The binder covers a largely helical surface of a winged helix-turn-helix transcriptional regulator from a Candidatus Lokiarchaeota archaeon, where hydrophobic side chains lie among lysines and an aspartate. The binder is a nanobody, numbered sequentially along its chain. All structures and outcomes here are computed, and only experiments could confirm them.

Target sequence: MSKQIDWDTYSKLISSKYRLDIFLILSKNSLSPKQISLKTKISISHVSRTLKELEELNLVKCLTSEKIKKGKIFAISDESSIYLEEITRNLINKD

Starting nanobody: QVQLVESGGGLVQPGRSLRLSCAASGYTVSDFAMAWYRQAPGKQRELVASIWISGGTDYADSVKGRFTISRDNGKNTVYLQMNSLKPEDTAVYYCNVYATDYWGQGTQVTVSS

Backbone model:
């Protein structure tokens, strides 16, 4: 993973309300898909699909793959900090 | 720049209601997850409620069933309706763009008999 923003990845992240909500809740929490669904009110099927999309973008990682008995735990990846910073910067629209 | 201005705080008796407002400028409240936090004297700041772009809402256990977060996109404003207020709800309430350093200056809520 590059230390630079991939602008195609950034565009995909911010263009979907599901990808953005799930990315942001995971930036503060390590959560299972069920926990994400309960907190955001996004359906479990959409959460699961969105997590797969975010993993493919290297924005989210599974923390518990070798310890799974029930429900995997997800967090944003180490590389995601630059994307969170860019989201914050782009909140500035006007004075 | 992004600015958040809270209002609606005050002194109220237990059992009463208040509605807090967070007026935003410099960005659109529907484009990002928003949160209310509170901080009582001598305590750590705690998340009270969040509202997601998807429309979902989440609450701290201590306020579930009493507080409601909502958003009025036409006024670019996020609200916290606080019902059945208790002395334990006394705090400075802050509006926040979730997971960012954008905070309001806070509005004081005091619940006292």
């Amino acid at each position: 993973m590059s230390k630079q923003i991939d602008w195609d990845t950034y565009s995909k992240l911010i263009s979907s309300k599901y990808r953005l909500d799930i990315f942001l809740i995971l930036s503060k929490n390590s959560l299972s898909p069920k926990q994400i669904s309960l907190k955001t009110k996004i359906s479990i099927s959409h959460v699961s699909r969105t997590l797969k999309e975010l993993e493919e973008l290297n924005l989210v990682k599974c923390l518990t793959s070798e310890k799974i008995k029930k429900g995997k735990i997800f967090a944003i990846s180490d590389e995601s900090s630059i994307y969170l910073e860019e989201i914050t910067r782009n909140l500035i629209n006007k004075d | 720049q992004v600015q958040l201005v809270e209002s609606g705080g005050g002194l109220v008796q237990p059992g009463r209601s208040l509605r807090l407002s967070c007026a935003a400028s410099g960005y659109t409240v529907s484009d990002f997850a928003m949160a209310w936090y509170r901080q009582a004297p001598g305590k750590q700041r705690e998340l009270v409620a969040s509202i997601w772009i998807s429309g979902g809402t989440d609450y701290a256990d201590s306020v579930k069933g009493r507080f409601t977060i909502s958003r009025d996109n036409g006024k670019n404003t996020v609200y916290l309706q606080m019902n059945s207020l208790k002395p334990e709800d006394t705090a400075v309430y802050y509006c926040n763009v979730y997971a960012t350093d954008y905070w309001g200056q806070g509005t004081q809520v005091t619940v006292s008999s």

The nanobody's CDR2 loop meets the target around Asp21 and Lys39 to Ile42, while CDR1 and CDR3 cover Leu24, Lys28 and the helix bearing Thr88 and Leu91. Each round is compared with the working design, the best so far, and replacements are always in the binder.

What is the call on Trp52 to Phe in CDR2: keep, cut or indifferent?

Result: Cut; predicted binding worsens. Tryptophan rests on the target's Asp21, Ile25 and Thr40 and hydrogen-bonds to the backbone of Lys39. Phenylalanine retains the packing but has no ring NH to donate, which may explain the loss.

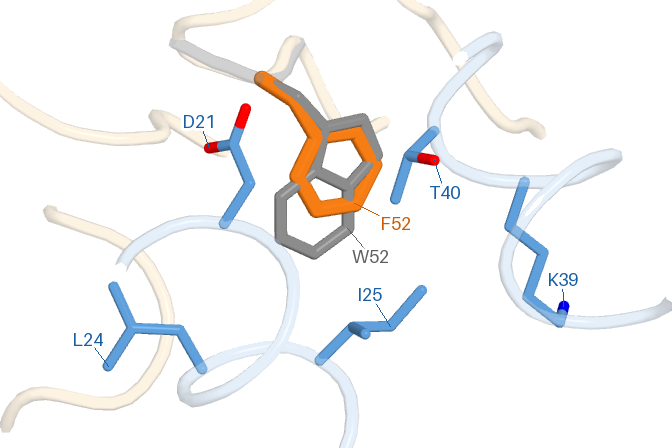
Trp52 to Phe near target Asp21, Ile25, Lys39 and Thr40, with the old side chain gray, the new one orange and target residues blue. Here and below, any dashes link polar atoms that lie close in one sampled model; the text follows the consensus of the predictions, so the two can differ.

Do Ser54 to Phe in CDR2 and Asp101 to Asn in CDR3 together reduce affinity?

Result: Yes, they are predicted to reduce it. Phenylalanine reaches the target's Lys17 and Tyr18 but gives up serine's side-chain hydrogen bonds to Asp21 and the Thr40 backbone. Asn101 only grazes target Thr88. The binder's Asp31 gains a salt bridge to Lys17, while its Trp52 loses the bond to Lys39. This round cannot divide the blame.

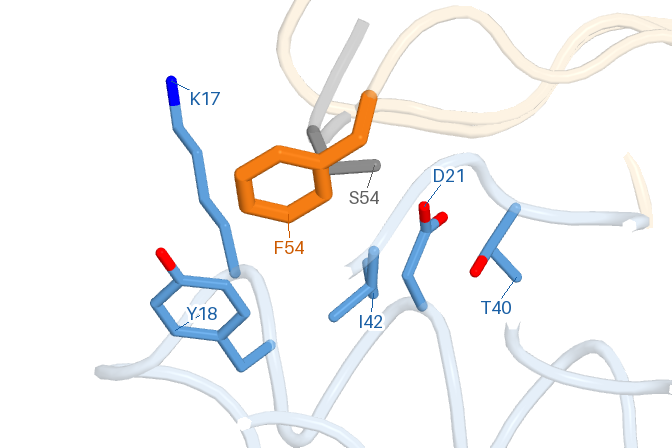
Ser54 to Phe near target Lys17, Tyr18, Asp21 and Thr40.

Is Ser54 to Asp likely to strengthen binding?

Result: No, it probably weakens it greatly, and no reliable bound arrangement emerges. Serine hydrogen-bonds to the target's Asp21 and the Thr40 backbone. An aspartate here would put one negative charge beside another, a plausible source of repulsion.

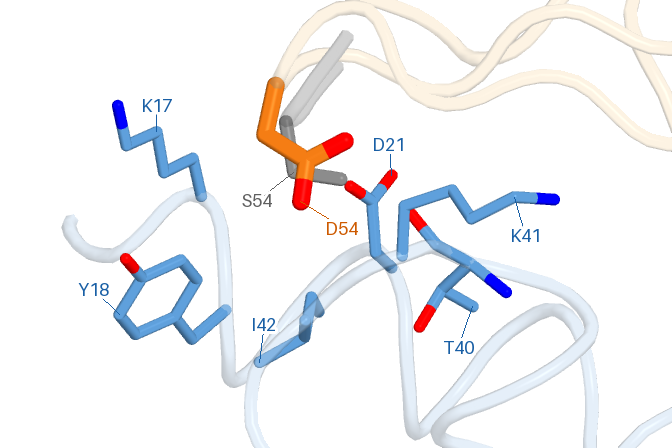
Ser54 to Asp, laid onto the earlier design's pose, near target Asp21, Thr40 and Ile42.

How do Asp31 to Glu in CDR1 and Tyr98 to Gly in CDR3 affect binding?

Result: Very unfavourably; predicted binding suffers badly, and the binder cannot be placed with confidence. Asp31 only brushes the target's Leu20, whereas Tyr98 lies against Leu24 and Lys28 and hydrogen-bonds to Asn29. Removing that ring seems the likelier cause, though the replacements come together.

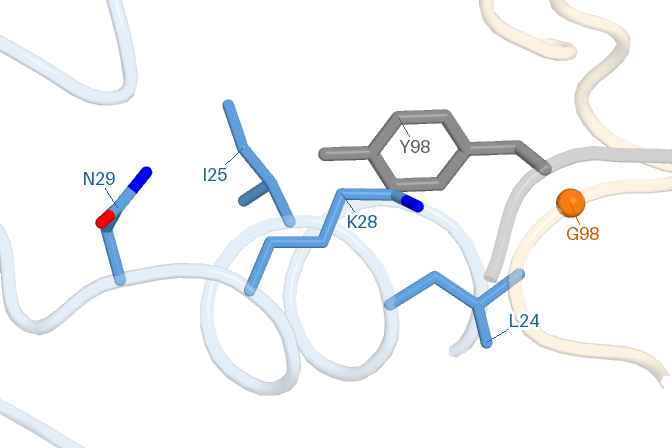
Tyr98 to Gly near target Leu24, Lys28 and Asn29.

Is Ser54 to Tyr likely to make the binder stickier?

Result: No, likely far less sticky. Tyrosine contacts the target's Lys17, Tyr18 and Ile42 and keeps the backbone bond to Asp21, but serine's side-chain bonds vanish and the binder's Phe32 leaves target Leu24. A rigid ring may fit awkwardly here, though the contacts do not fully explain so large a drop.

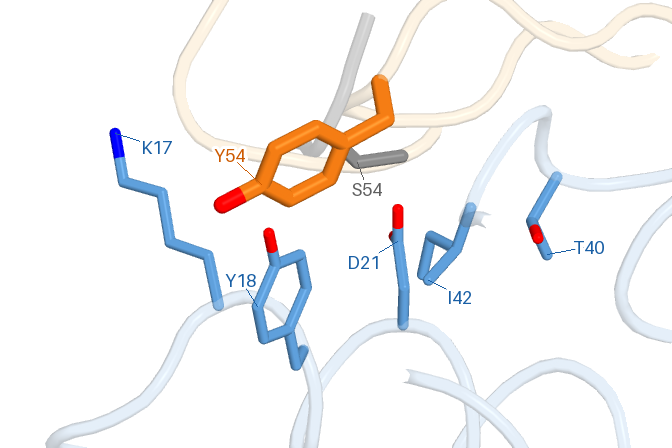
Ser54 to Tyr near target Lys17, Tyr18, Asp21 and Ile42.

Which binds more strongly, a variant with Tyr102 to Asn in CDR3 or the working design?

Result: Neither; they look about equivalent in the prediction. Tyrosine touches the target's Thr88 and Leu91 and hydrogen-bonds to the Thr88 backbone, while asparagine touches Ile92 instead. The binder's Val2 and Phe32 also shed contacts, so the even outcome is hard to explain. The working design keeps Tyr102.

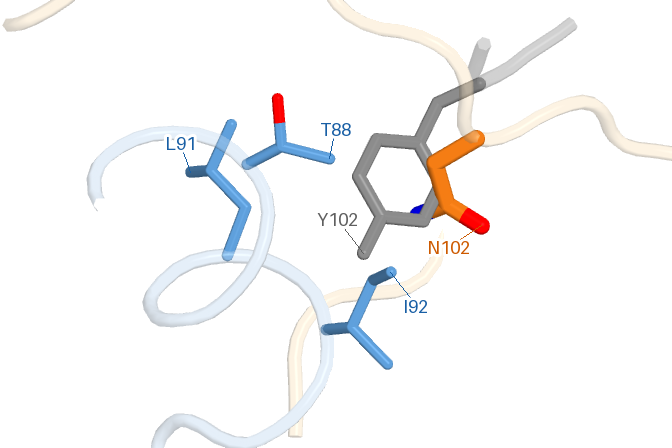
Tyr102 to Asn near target Thr88, Leu91 and Ile92.

Keep, cut or indifferent for Tyr98 to Leu?

Result: Cut; predicted binding worsens sharply, with no dependable placement on the target. Leucine is hydrophobic, but it lacks the flat ring that covers the target's Leu24 and Lys28 and the hydroxyl that reaches Asn29. Hydrophobicity alone seems insufficient.

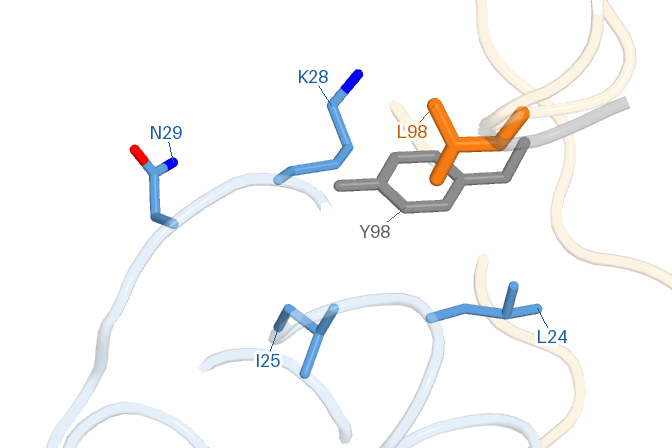
Tyr98 to Leu near target Leu24, Lys28 and Asn29.

Does Tyr98 to Thr reduce the binder's affinity?

Result: Yes, the predicted reduction is large. Threonine has a hydroxyl but is probably too short: it just skims the target's Lys28 and misses Leu24 and Asn29. The binder's Trp52 and Asp58 also lose contacts with target Lys39, and a new backbone bond from its Ala99 to Thr88 does not compensate.

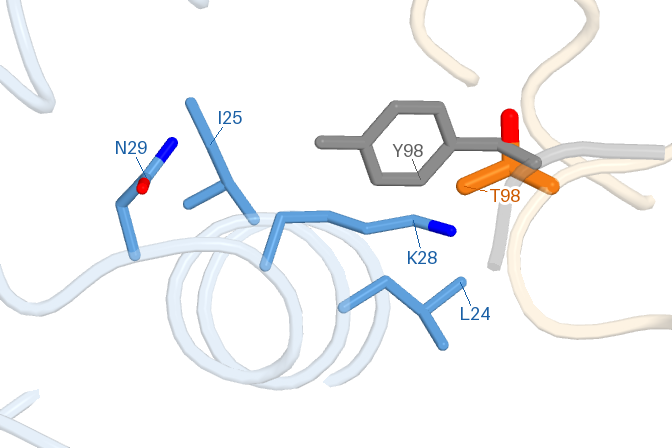
Tyr98 to Thr near target Leu24, Lys28 and Asn29.

Are Ile53 to Trp in CDR2 and Tyr102 to Leu likely to strengthen binding?

Result: No, they are probably neutral, and neither is carried forward. Trp53 trades the target's Leu20 for Tyr18 while holding Lys17 and Asp21. Leu102 stays on Leu91 but lets go of Thr88. Elsewhere the binder's Asp31 gains a backbone bond to Lys17 and its Trp52 loses the bond to Lys39, so gains and losses may cancel.

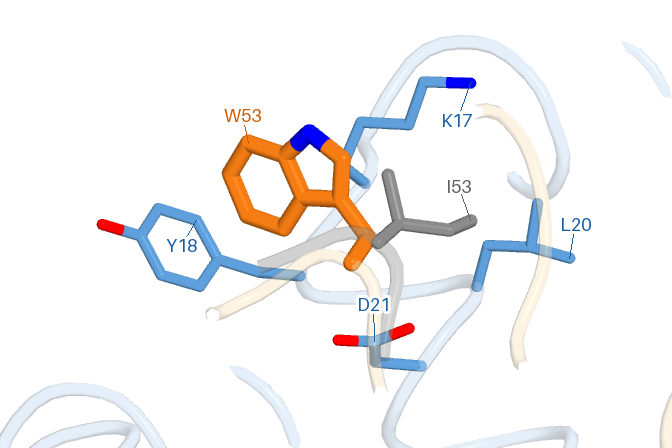
Ile53 to Trp near target Lys17, Tyr18, Leu20 and Asp21.

What is the effect of Trp52 to Phe combined with Ser54 to Met?

Result: Favourable; predicted binding improves, and both replacements enter the working design. Phe52 rests on the target's Asp21 and Ile25 without the bond to Lys39. Met54 exchanges serine's side-chain bonds for packing against Lys17, Tyr18 and Ile42, keeping the backbone bond to Asp21.

Since Phe52 alone fares worse, methionine appears to supply the gain in this pairing. Its flexible chain may fit where rings do not, but those were tried beside Trp52, so the smaller neighbour could matter too.

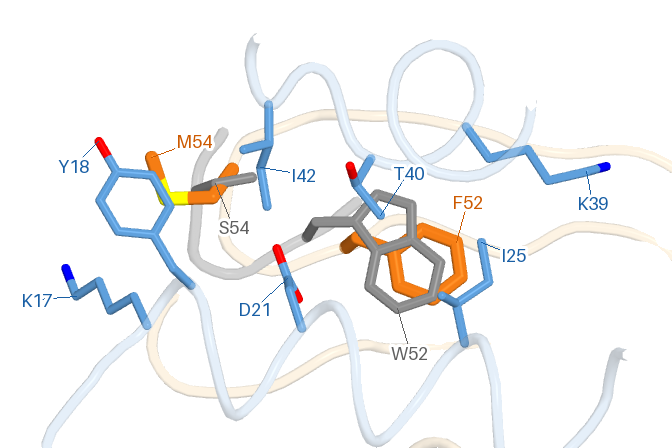
Ser54 to Met and Trp52 to Phe near target Lys17, Tyr18, Asp21, Ile25 and Ile42.

Is Ala99 to Lys in CDR3 likely to make the binder stickier?

Result: No, likely much less sticky, and the modelled complex becomes uncertain. Alanine sits lightly against the target's Leu24, Ser27, Lys28, Leu84 and Thr88. A long, positive side chain could crowd that space and repel Lys28.

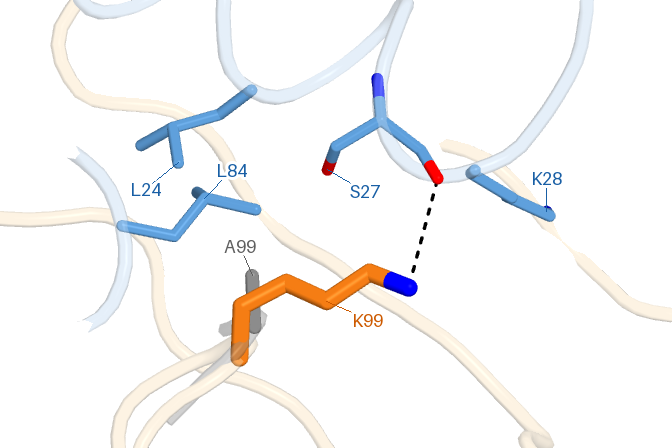
Ala99 to Lys near target Leu24, Ser27, Lys28 and Leu84.

How does Phe52 to Arg with Ile53 to His rank against the working design?

Result: The working design is predicted to bind far more strongly, and the variant finds no convincing pose. Phe52 and Ile53 lay nonpolar surface against the target's Lys17, Leu20, Asp21 and Ile25. More polar residues may suit that patch poorly, even with Asp21 available to arginine, but their separate effects are unknown.

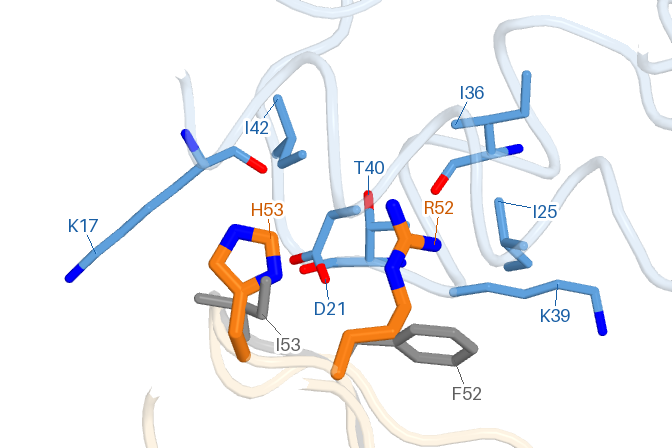
Ile53 to His and Phe52 to Arg, laid onto the earlier design's pose, near target Lys17, Asp21, Ile25 and Thr40.

What is the call on Asp101 to Asn alone?

Result: Indifferent; predicted binding is flat, and Asp101 stays. Neither side chain makes lasting contact with the target, so the charge here seems to matter little. That points to Phe54 as the likelier liability in the second round.

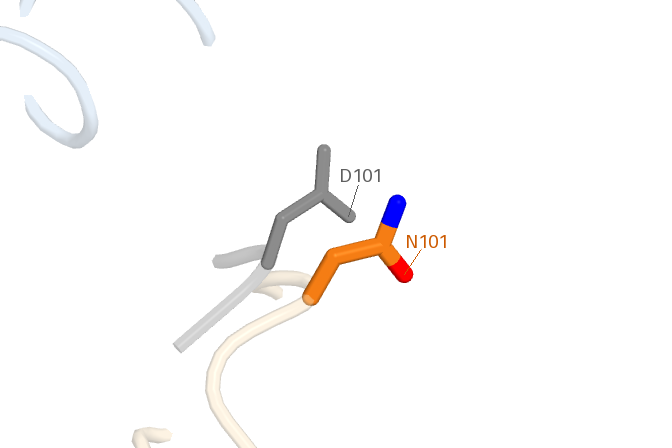
Asp101 to Asn, with no target residue close enough to be drawn.

Does Ile53 to Val reduce affinity for the target?

Result: Yes, predicted affinity falls. Valine, one carbon smaller, holds the target's Lys17 and Asp21 but no longer reaches Leu20, and new contacts elsewhere with Thr40 and Leu91 do not make up for it. Trp53 also misses Leu20 but gains Tyr18, so sufficient bulk may be what counts.

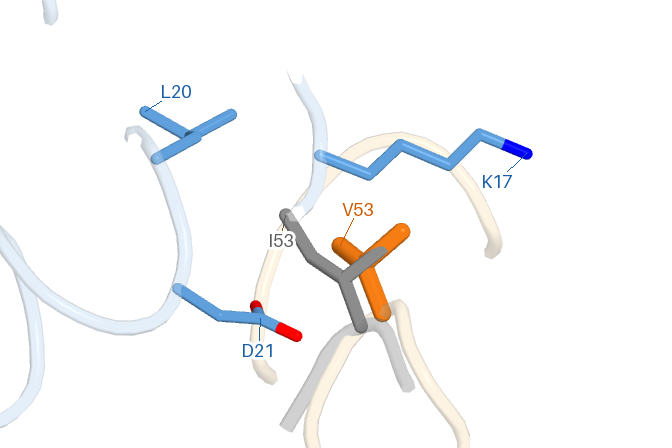
Ile53 to Val near target Lys17, Leu20 and Asp21.

Is Tyr98 to Thr likely to strengthen binding in the present working design?

Result: No, it probably weakens it greatly. Tyrosine here packs against the target's Leu24 and Lys28 without bonding to Asn29, which suggests the ring itself is valuable. Threonine scarcely reaches either, and the binder's Phe32 loses Leu24 as well. A new hydrogen bond from framework Tyr37 to target Lys28 is not enough.

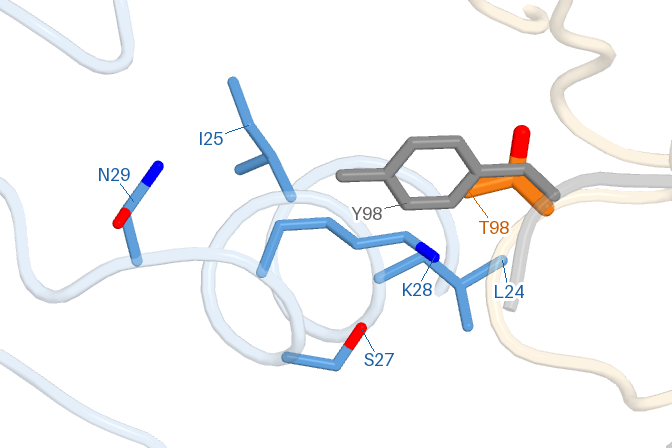
Tyr98 to Thr near target Leu24, Lys28 and Asn29.

How would you characterise Met54 to Ile together with Gly55 to Phe in CDR2?

Result: Strongly unfavourable; predicted binding suffers, and no trustworthy complex forms. Branched isoleucine may not match methionine's fit against the target's Lys17, Tyr18 and Ile42. Gly55 hardly touches target Lys41, but may allow a loop turn that phenylalanine resists. Either could be responsible.

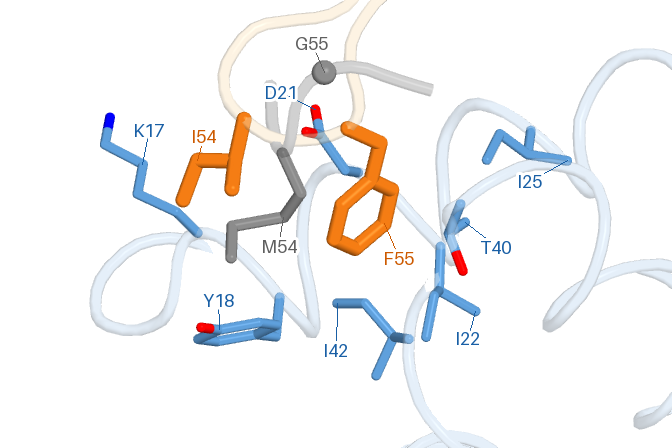
Met54 to Ile and Gly55 to Phe near target Lys17, Tyr18, Asp21 and Ile42.

Are Phe52 to Leu and Gly55 to Met likely to make the binder stickier?

Result: No, likely less sticky. Leu52 keeps the target's Asp21 and picks up Thr40 but loses Ile25, while Met55 finds no stable partner. The backbone hydrogen bond between binder Gly56 and target Thr40 also disappears, perhaps because the loop shifts. Neither replacement can be singled out.

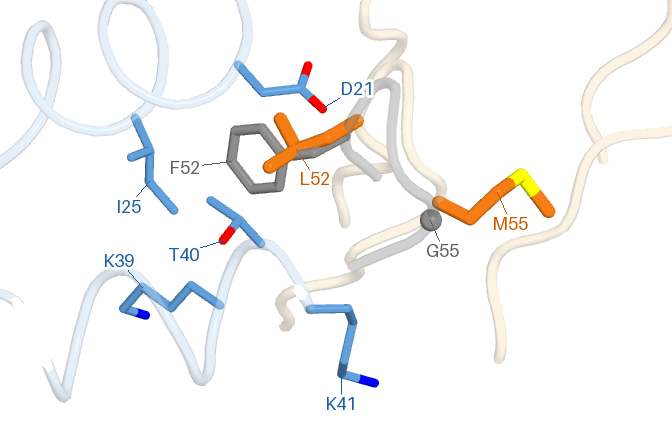
Phe52 to Leu and Gly55 to Met near target Asp21, Ile25, Thr40 and Lys41.

Which binds more strongly, a variant with Val97 to Tyr in CDR3 or the working design?

Result: The variant is predicted to be stronger, and Tyr97 joins the working design. Valine touches the target's Ile92, whereas tyrosine lies on Leu91. The binder's Tyr98 also gains Ile25 and its Phe52 gains Thr40, so the ring may both cover hydrophobic surface and help seat the loops.

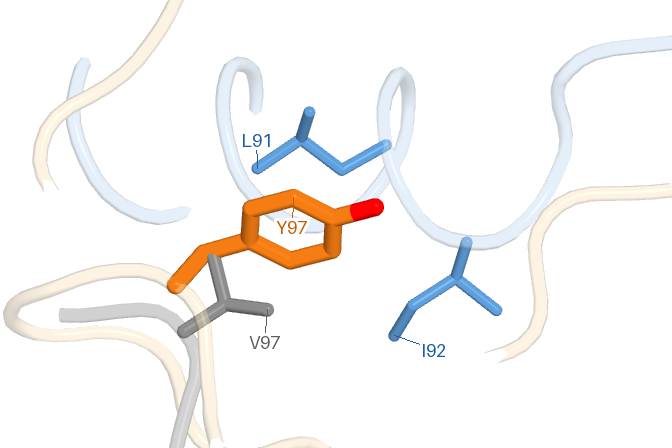
Val97 to Tyr near target Leu91 and Ile92.

Keep, cut or indifferent for Thr100 to Tyr in CDR3?

Result: Cut; predicted binding worsens. Tyrosine keeps threonine's contact with the target's Thr88 and adds Ile92. The contacts do not explain the decline, and touching more of the target is evidently no guarantee of a better prediction.

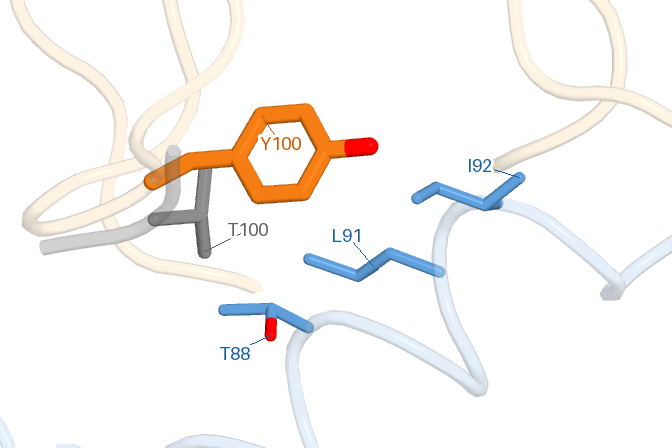
Thr100 to Tyr near target Thr88, Leu91 and Ile92.

The best design overall carries Trp52 to Phe, Ser54 to Met and Val97 to Tyr. It is predicted to bind far better than the starting nanobody, with a confidently modelled interface.

Final sequence: QVQLVESGGGLVQPGRSLRLSCAASGYTVSDFAMAWYRQAPGKQRELVASIFIMGGTDYADSVKGRFTISRDNGKNTVYLQMNSLKPEDTAVYYCNYYATDYWGQGTQVTVSS

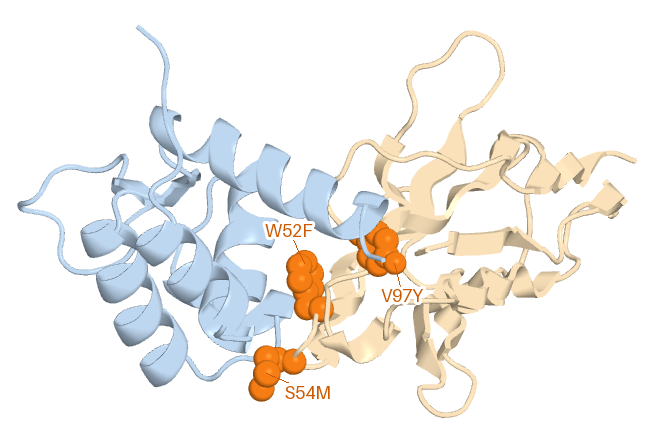
The whole final complex, with the target pale blue, the binder pale orange and side chains that differ from the start as orange spheres.

What does this target want from a binder?

Above all, the predictions favour tyrosine at binder position 98, spanning the target's Leu24, Ile25 and Lys28 and reaching Asn29. Beside it, they favour Tyr97 on target Leu91, a small residue at 99, and threonine over tyrosine at 100. The binder's Phe32, never varied, covers the hydrophobic patch of Leu20, Leu24, Ile87 and Leu91. Positions 101 and 102 appear more tolerant.

In CDR2, the predictions favour an aromatic residue at 52 against target Ile25, a hydrophobic one at least as large as isoleucine at 53, and flexible methionine at 54, paired with Phe52. Glycine looks safest at 55, though it was only replaced in combinations. This loop retains backbone hydrogen bonds to the target's Asp21 and Thr40, and a salt bridge from its Asp58 to Lys39.

The predictions argue against shrinking Tyr98, putting rings at 54 beside Trp52, and placing like charges together, whether aspartate at 54 near the target's Asp21 or lysine at 99 near its Lys28.